Client: The target is the phosphocarrier protein HPr from Rubripirellula: MSTAPLKQIVTVLNPEGLHLRPADLLVRTANQFSSSILIGKNAEMVDCKSILSLITLGADQGTELKIEAEGADAAEALQCITALFESGFAAGNEPCNETGGDQPAGEGAGEGTHNQGNGTAQGQTF

The starting minibinder is: SALEKLERAYKKTRKLIRGYPNDEPVDDEEENDEDLPPEDRAEKAELRRIADDDYEKKKAAILS

Co-folded model of the target and the binder:
Amino acid sequence: MSTAPLKQIVTVLNPEGLHLRPADLLVRTANQFSSSILIGKNAEMVDCKSILSLITLGADQGTELKIEAEGADAAEALQCITALFESGFAAGNEPCNETGGDQPAGEGAGEGTHNQGNGTAQGQTF
Amino acid sequence: SALEKLERAYKKTRKLIRGYPNDEPVDDEEENDEDLPPEDRAEKAELRRIADDDYEKKKAAILS
Repeated sequence: MSTAPLKQIVTVLNPEGLHLRPADLLVRTANQFSSSILIGKNAEMVDCKSILSLITLGADQGTELKIEAEGADAAEALQCITALFESGFAAGNEPCNETGGDQPAGEGAGEGTHNQGNGTAQGQTF
Repeated sequence: SALEKLERAYKKTRKLIRGYPNDEPVDDEEENDEDLPPEDRAEKAELRRIADDDYEKKKAAILS
């Protein structure tokens, strides 16, 4: 039983690299989890919840990055973040954390409501 | 120094935000957010807020 962080390797697939929009998506996804999440290359690991750090990291397309997560939800965090990288940051929503919806219970995001501005933001901004 | 790195990171990030949703930084402050779709304009404003908050937090930690 290791107390070491969970680790995952991902590759930057989008042609823009880890620039502003991907960094924003990554930060928003990482913030959904309580775990400490670091991302980087070689010995340069930065806070995945810091957009300034992600921009400074400057990973281009094809760059392999290491993600390290430590906390109660570290495995889920890595799974979600890995999915972002695999999609090339093209998805319109976070792949692992469904908004308000779960399959079959509650109000699933799979209903006619996709949480894409239709629900008028005045009710709930996230 | 850590502060100089922070200032460079912040400036770089702000230049990229000025060019959002393009992937090219914009040096001047004259950008036309009004041409953006509402979702892009809202995202750009949120990015600005996130970057400013991150900058202030890191700056305070360095100076404390």

Consultant: All structures and binding effects here are computed predictions, and experiments might show something different.

Client: What does E46R+I50M do to the binder?

Consultant: It is predicted to strengthen binding, so this mutant becomes the incumbent. Both swaps are in helix 2. E46 only grazes target R28, whereas R46 forms a salt bridge with target D24 and rests against R28 despite their shared charge. M50 lies against target I51, as isoleucine does. The new bridge is the likeliest source of the gain, though the swaps come together.

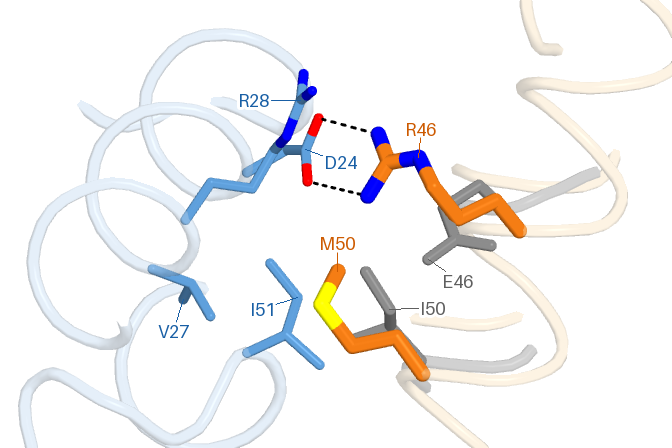
E46R and I50M near target D24, V27, R28 and I51, with old side chains gray, new ones orange and target residues blue. Each close-up shows one of several predicted models, with close polar atoms joined by dashes; the text goes by what most predictions agree on, which may be fewer bonds.

Client: How about P21S+D54E?

Consultant: That pair is predicted to weaken binding. In the binder's loop, P21 has a backbone hydrogen bond to target R21 that S21 lacks. On helix 2, D54 hydrogen-bonds to target S50 and to the backbone of target I51 and L52. E54 keeps the charge but loses the L52 bond, perhaps because it is too long. New contacts from binder A9 to target L52 and binder K58 to target S53 don't make up the difference.

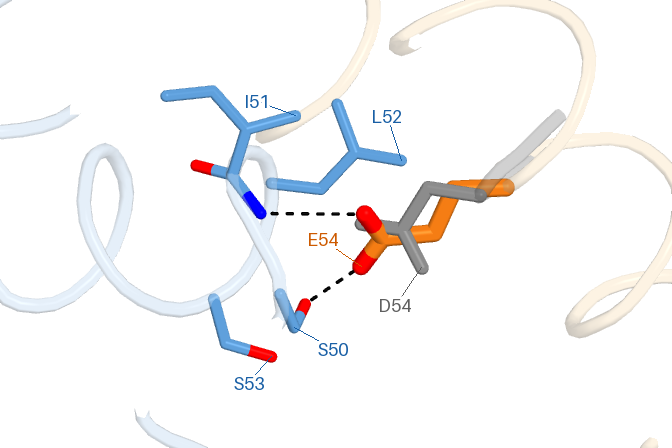
D54E beside target S50, I51, L52 and S53.

Client: And Y10K+D23V+L47I+M50D?

Consultant: Predicted binding is essentially unchanged, so the incumbent stays. I47 keeps leucine's contacts with target L20 and D24, and position 10 in helix 1 only brushes target L52 either way. D50 gives up target I51 and puts a negative charge near target D24. Meanwhile, V23 in the loop settles against target E16 and H19, adding a backbone hydrogen bond to H19. Gains and losses may cancel.

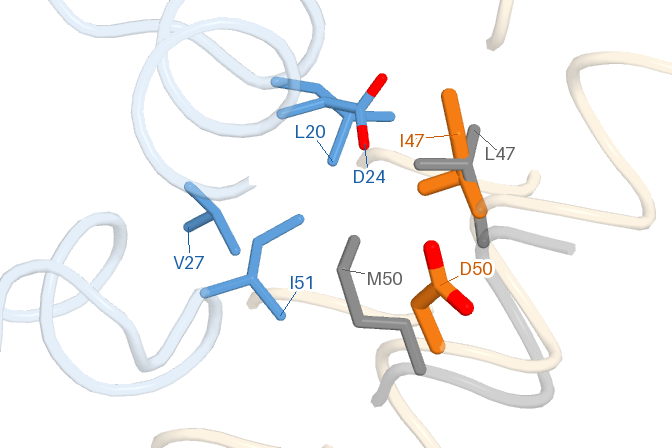
L47I and M50D with target L20, D24, V27 and I51.

Client: What happens with A9V+A51R+D54L?

Consultant: This mutant is predicted to weaken binding sharply, and it has no reliable bound arrangement. In the incumbent, A9 on helix 1 and A51 on helix 2 both skim target L52, so larger side chains might crowd it. Leucine also cannot make the side-chain hydrogen bonds of D54. That loss is a plausible cause, but any of the swaps could contribute.

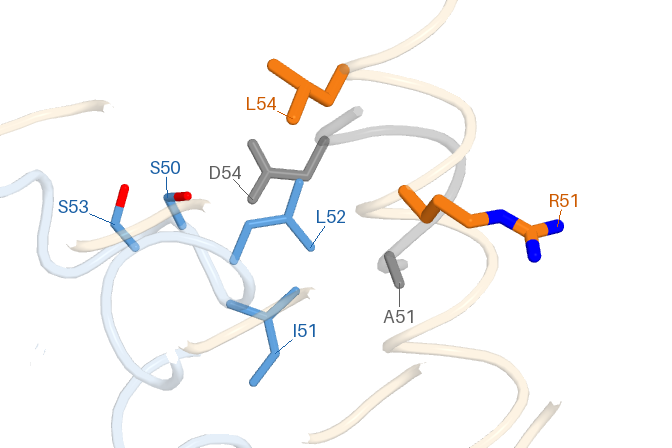
D54L and A51R laid onto the incumbent's pose, near target S50, I51, L52 and S53.

Client: Where does Y20F+M50L land?

Consultant: It is predicted to leave binding about level, and it isn't carried forward. The loop's Y20 leans on target L20, while F20 here makes only glancing contact with target L20 and R21. L50 covers target I51 as methionine does, suggesting that this spot accepts more than one hydrophobic shape.

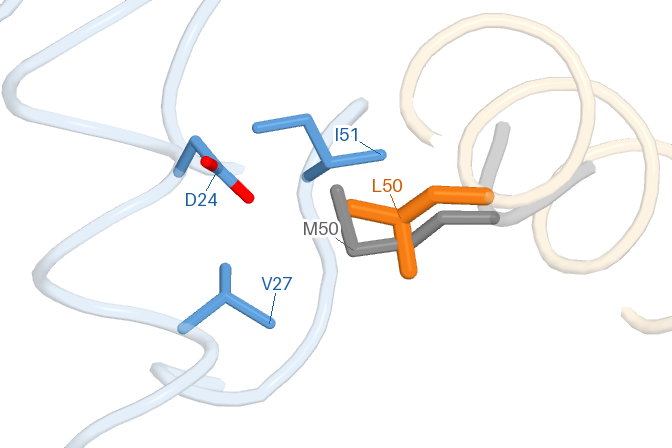
M50L with target D24, V27 and I51.

Client: What about Y10H+D23N+D54N?

Consultant: Those swaps are predicted to weaken binding greatly, leaving no dependable model of the complex. Binder Y10 and D23 have only marginal contacts in the incumbent, which points suspicion at D54N. Asparagine is about the size of aspartate, but it is neutral and trades an oxygen acceptor for an amide donor. Backbone NH groups at the start of a helix, where target I51 and L52 sit, generally favor a carboxylate.

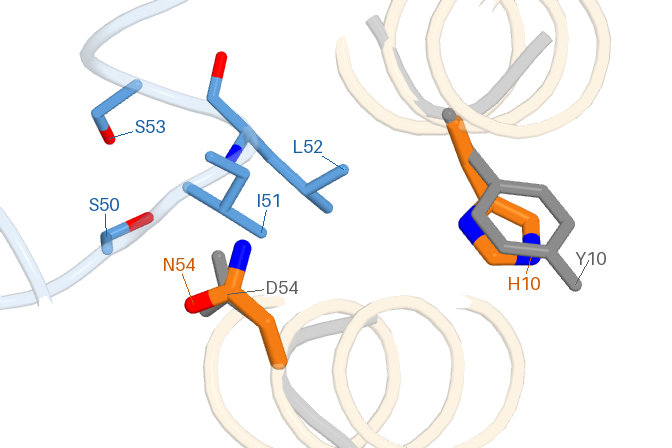
D54N and Y10H placed on the incumbent's pose, with target S50, I51, L52 and S53.

Client: And L16M+L47P?

Consultant: A large weakening of binding is predicted. Binder L47 nestles against target L20 and D24, while P47 hardly reaches them. Proline also lacks the backbone NH that a helix needs, so it may distort helix 2. On helix 1, M16 keeps target I55 but exchanges target L20 for H19. Both swaps therefore take packing away from target L20.

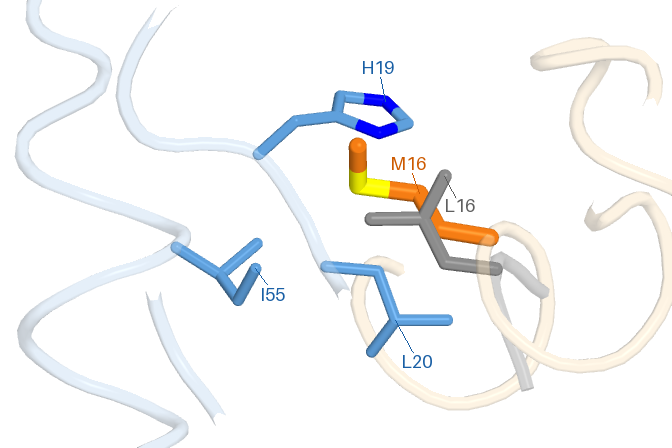
L16M among target H19, L20 and I55.

Client: How does L6F+R46I+L47M fare?

Consultant: It is predicted to weaken binding. I46 cannot form the salt bridge to target D24 and scarcely meets target R28. M47 still lies against target L20 and D24, and F6 in helix 1 loses only a faint contact with target L52. The missing bridge is the simplest explanation, although no swap is tested alone.

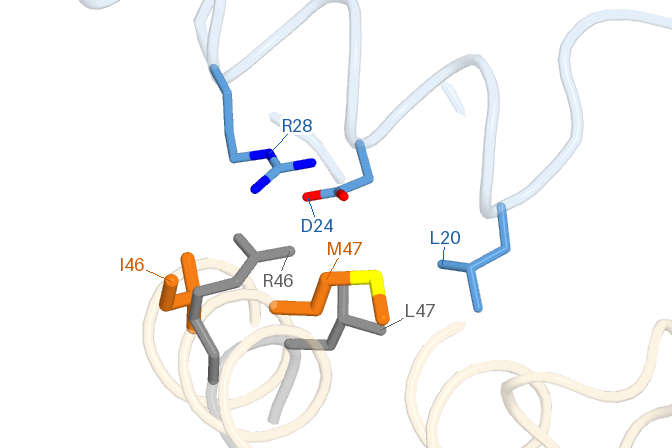
L47M and R46I facing target L20, D24 and R28.

Client: What comes of K5R+E43T+K58Q?

Consultant: This combination is predicted to strengthen binding, and all three swaps join the incumbent. On helix 2, E43 sits close to the similarly charged target D24, and the neutral T43, which makes no lasting contact, probably relieves that repulsion. Farther along, K58 only skims target S50 and S53, whereas Q58 hydrogen-bonds to S50. Binder D23 also gains contact with target H19. Position 5 in helix 1 stays off the target, so the helix 2 swaps are the likelier contributors.

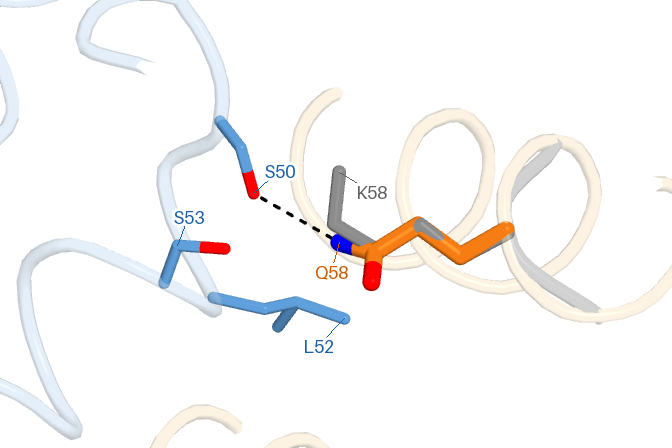
K58Q near target S50, L52 and S53, with the old binder laid onto the new pose.

Client: What does L16W+D54W do?

Consultant: It is predicted to weaken binding severely, and the binder can't be placed with confidence. L16 in the incumbent fits against target L20 and I55, where tryptophan may be too bulky. W54 removes the carboxylate that bonds to target S50 and the neighboring backbone. This resembles the earlier mutants that lose that charge.

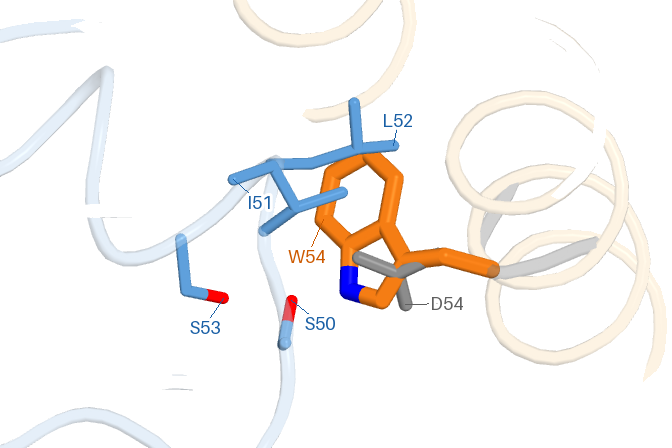
D54W overlaid on the incumbent's pose, beside target S50, I51, L52 and S53.

Client: And R46G+L47F?

Consultant: Binding is predicted to weaken by a wide margin. G46 loses both the bridge to target D24 and the packing against target R28, and glycine tends to destabilize helices. F47 still touches target L20 and D24, though contact alone doesn't show that a ring fits well. Binder D23 also slips off target H19.

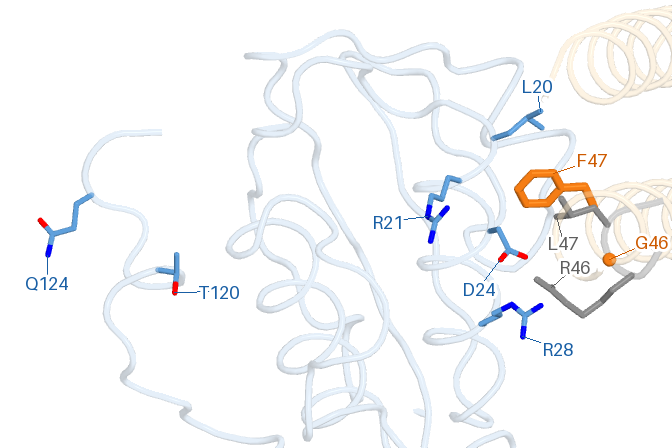
L47F and R46G with target L20, R21, D24, R28, T120 and Q124.

Client: How about K12E+R46W+L47F+D54F?

Consultant: That set is predicted to weaken binding drastically, with no trustworthy complex to inspect. It replaces K12 of helix 1, which rests on target I55, and puts aromatic rings at three interface positions of helix 2. Tryptophan cannot reproduce the salt bridge of binder R46, nor phenylalanine the hydrogen bonds of binder D54. Extra hydrophobic bulk seems a poor substitute for that polar pairing.

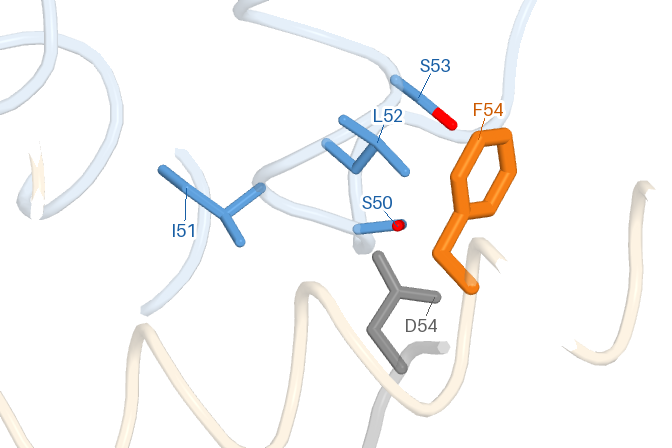
D54F next to target S50, I51, L52 and S53.

Client: What about Y20F+M50Q+A51N?

Consultant: This mutant is predicted to weaken binding. In the incumbent, M50 spans the hydrophobic target residues V27 and I51, while the polar Q50 only grazes target D24 and I51. N51 stays as peripheral as alanine, and F20 lies against target L20 and R21. Elsewhere the packing shifts: binder Y10 leaves target L52 and binder L16 leaves target L20, although other contacts form. Since an earlier mutant tolerates D50, polarity at that position can't be the whole explanation.

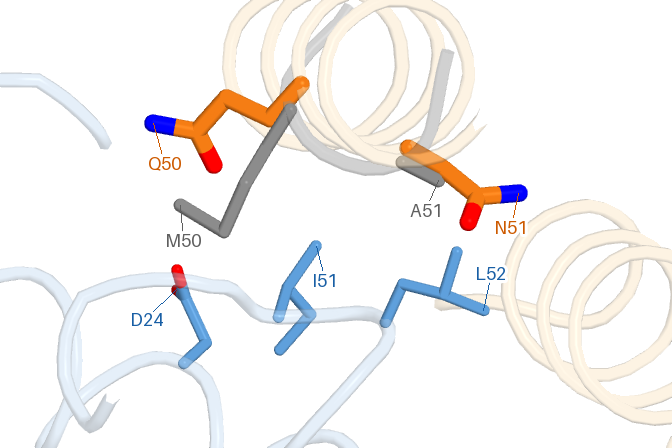
M50Q and A51N near target D24, I51 and L52, with the old binder set onto the new pose.

Client: And K11R+Y20F+K59R+S64Q?

Consultant: Together they are predicted to strengthen binding, making this mutant the incumbent. F20 touches target R21 as well as L20, where tyrosine reaches only L20, and binder D40 gains a salt bridge to target R21. Binder K12 and L16 lose their hold on target I55. R11 in helix 1, R59 in helix 2 and the terminal Q64 have no persistent target contact. Engaging target R21 may explain the gain, but Y20F also appears in mutants that don't improve, so it can't take the credit alone.

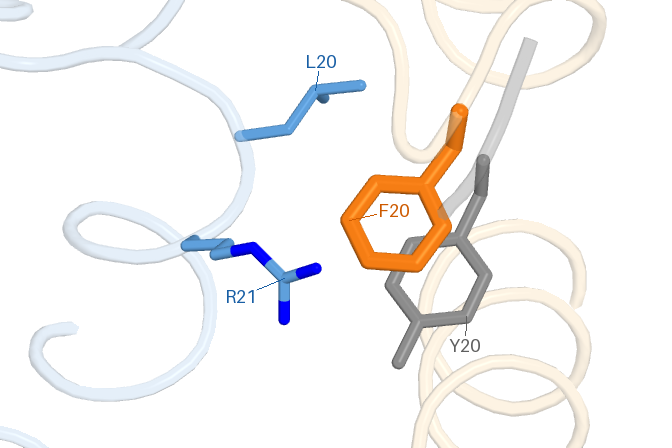
Y20F alongside target L20 and R21.

Client: What is the effect of F20K+L47F?

Consultant: The pair is predicted to weaken binding substantially. K20 loses the ring's contacts with target L20 and R21, and its positive charge may be unwelcome near that arginine. The bridge from binder D40 to target R21 disappears too. F47 retains contact with target L20 and D24, yet every mutant carrying it fares much worse, always alongside other suspect swaps. Binder K12 and L16 regain target I55 without rescuing the design.

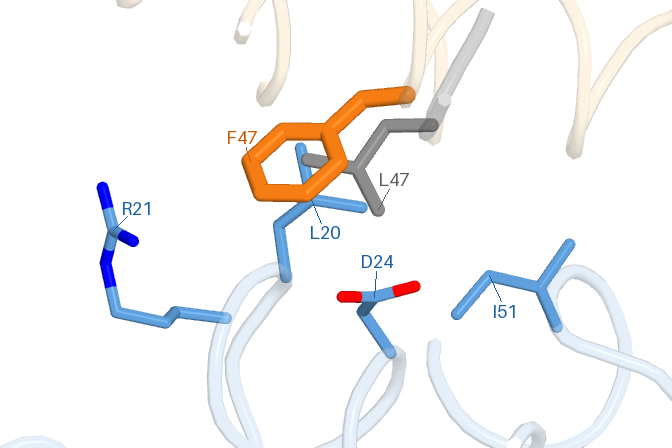
L47F amid target L20, R21, D24 and I51.

Client: How does Y10V+L47V+M50L+Q58Y do?

Consultant: It is predicted to weaken binding, so the incumbent stands. V10 largely withdraws from target L52, V47 loses target L20, and L50 keeps target I51 but drops V27 and R28. Y58 hydrogen-bonds to target S50 and S53 and, along with binder R5 and L6, meets the target's terminal F126. Those additions apparently don't repay the thinner packing at the center of the interface.

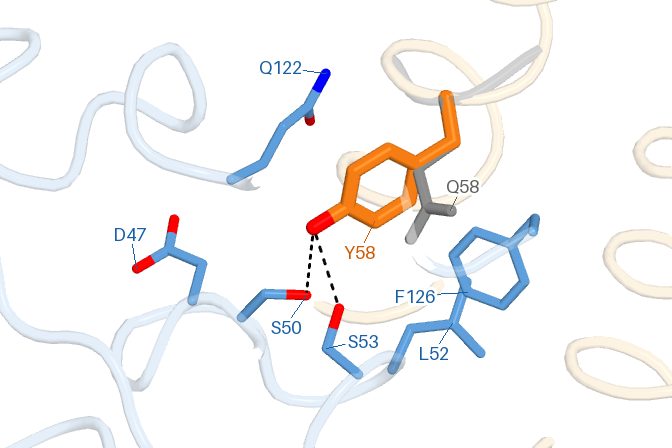
Q58Y with target D47, S50, L52, S53, Q122 and F126, the old binder laid onto the new pose.

Client: Which design is best overall?

Consultant: The incumbent, carrying K5R+K11R+Y20F+E43T+E46R+I50M+K58Q+K59R+S64Q. It is predicted to bind far more strongly than the start, and its interface is modelled with confidence.

Its sequence is: SALERLERAYRKTRKLIRGFPNDEPVDDEEENDEDLPPEDRATKARLRRMADDDYEKQRAAILQ

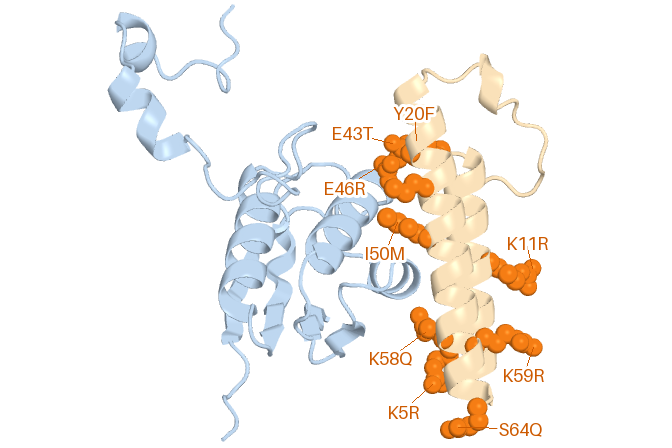
The whole final complex, with the target pale blue, the binder pale orange and side chains that differ from the start as orange spheres.

Client: So what does this target want from a binder?

Consultant: The predictions most consistently favor aspartate at binder position 54, bonding to target S50 and the backbone of target I51 and L52. Every mutant that replaces it does worse, with glutamate the least damaging. They also favor arginine at 46 to pair with target D24. A neutral residue at 43, glutamine at 58 for target S50 and aspartate at 40 for target R21 appear to help.

Around those polar contacts, the predictions favor well-fitted hydrophobic packing. Binder L16, I17, F20 and L47 gather around target L20, binder Y10 and T13 cover target L52, and binder M50, at a more tolerant position, reaches target V27 and I51. Position 20 seems to suit an aromatic ring, and 47 leucine or isoleucine.

They argue against losing the carboxylate at 54 or the arginine at 46, against lysine at 20, and against proline or phenylalanine at 47. Because every mutant combines swaps, each of these preferences remains an inference.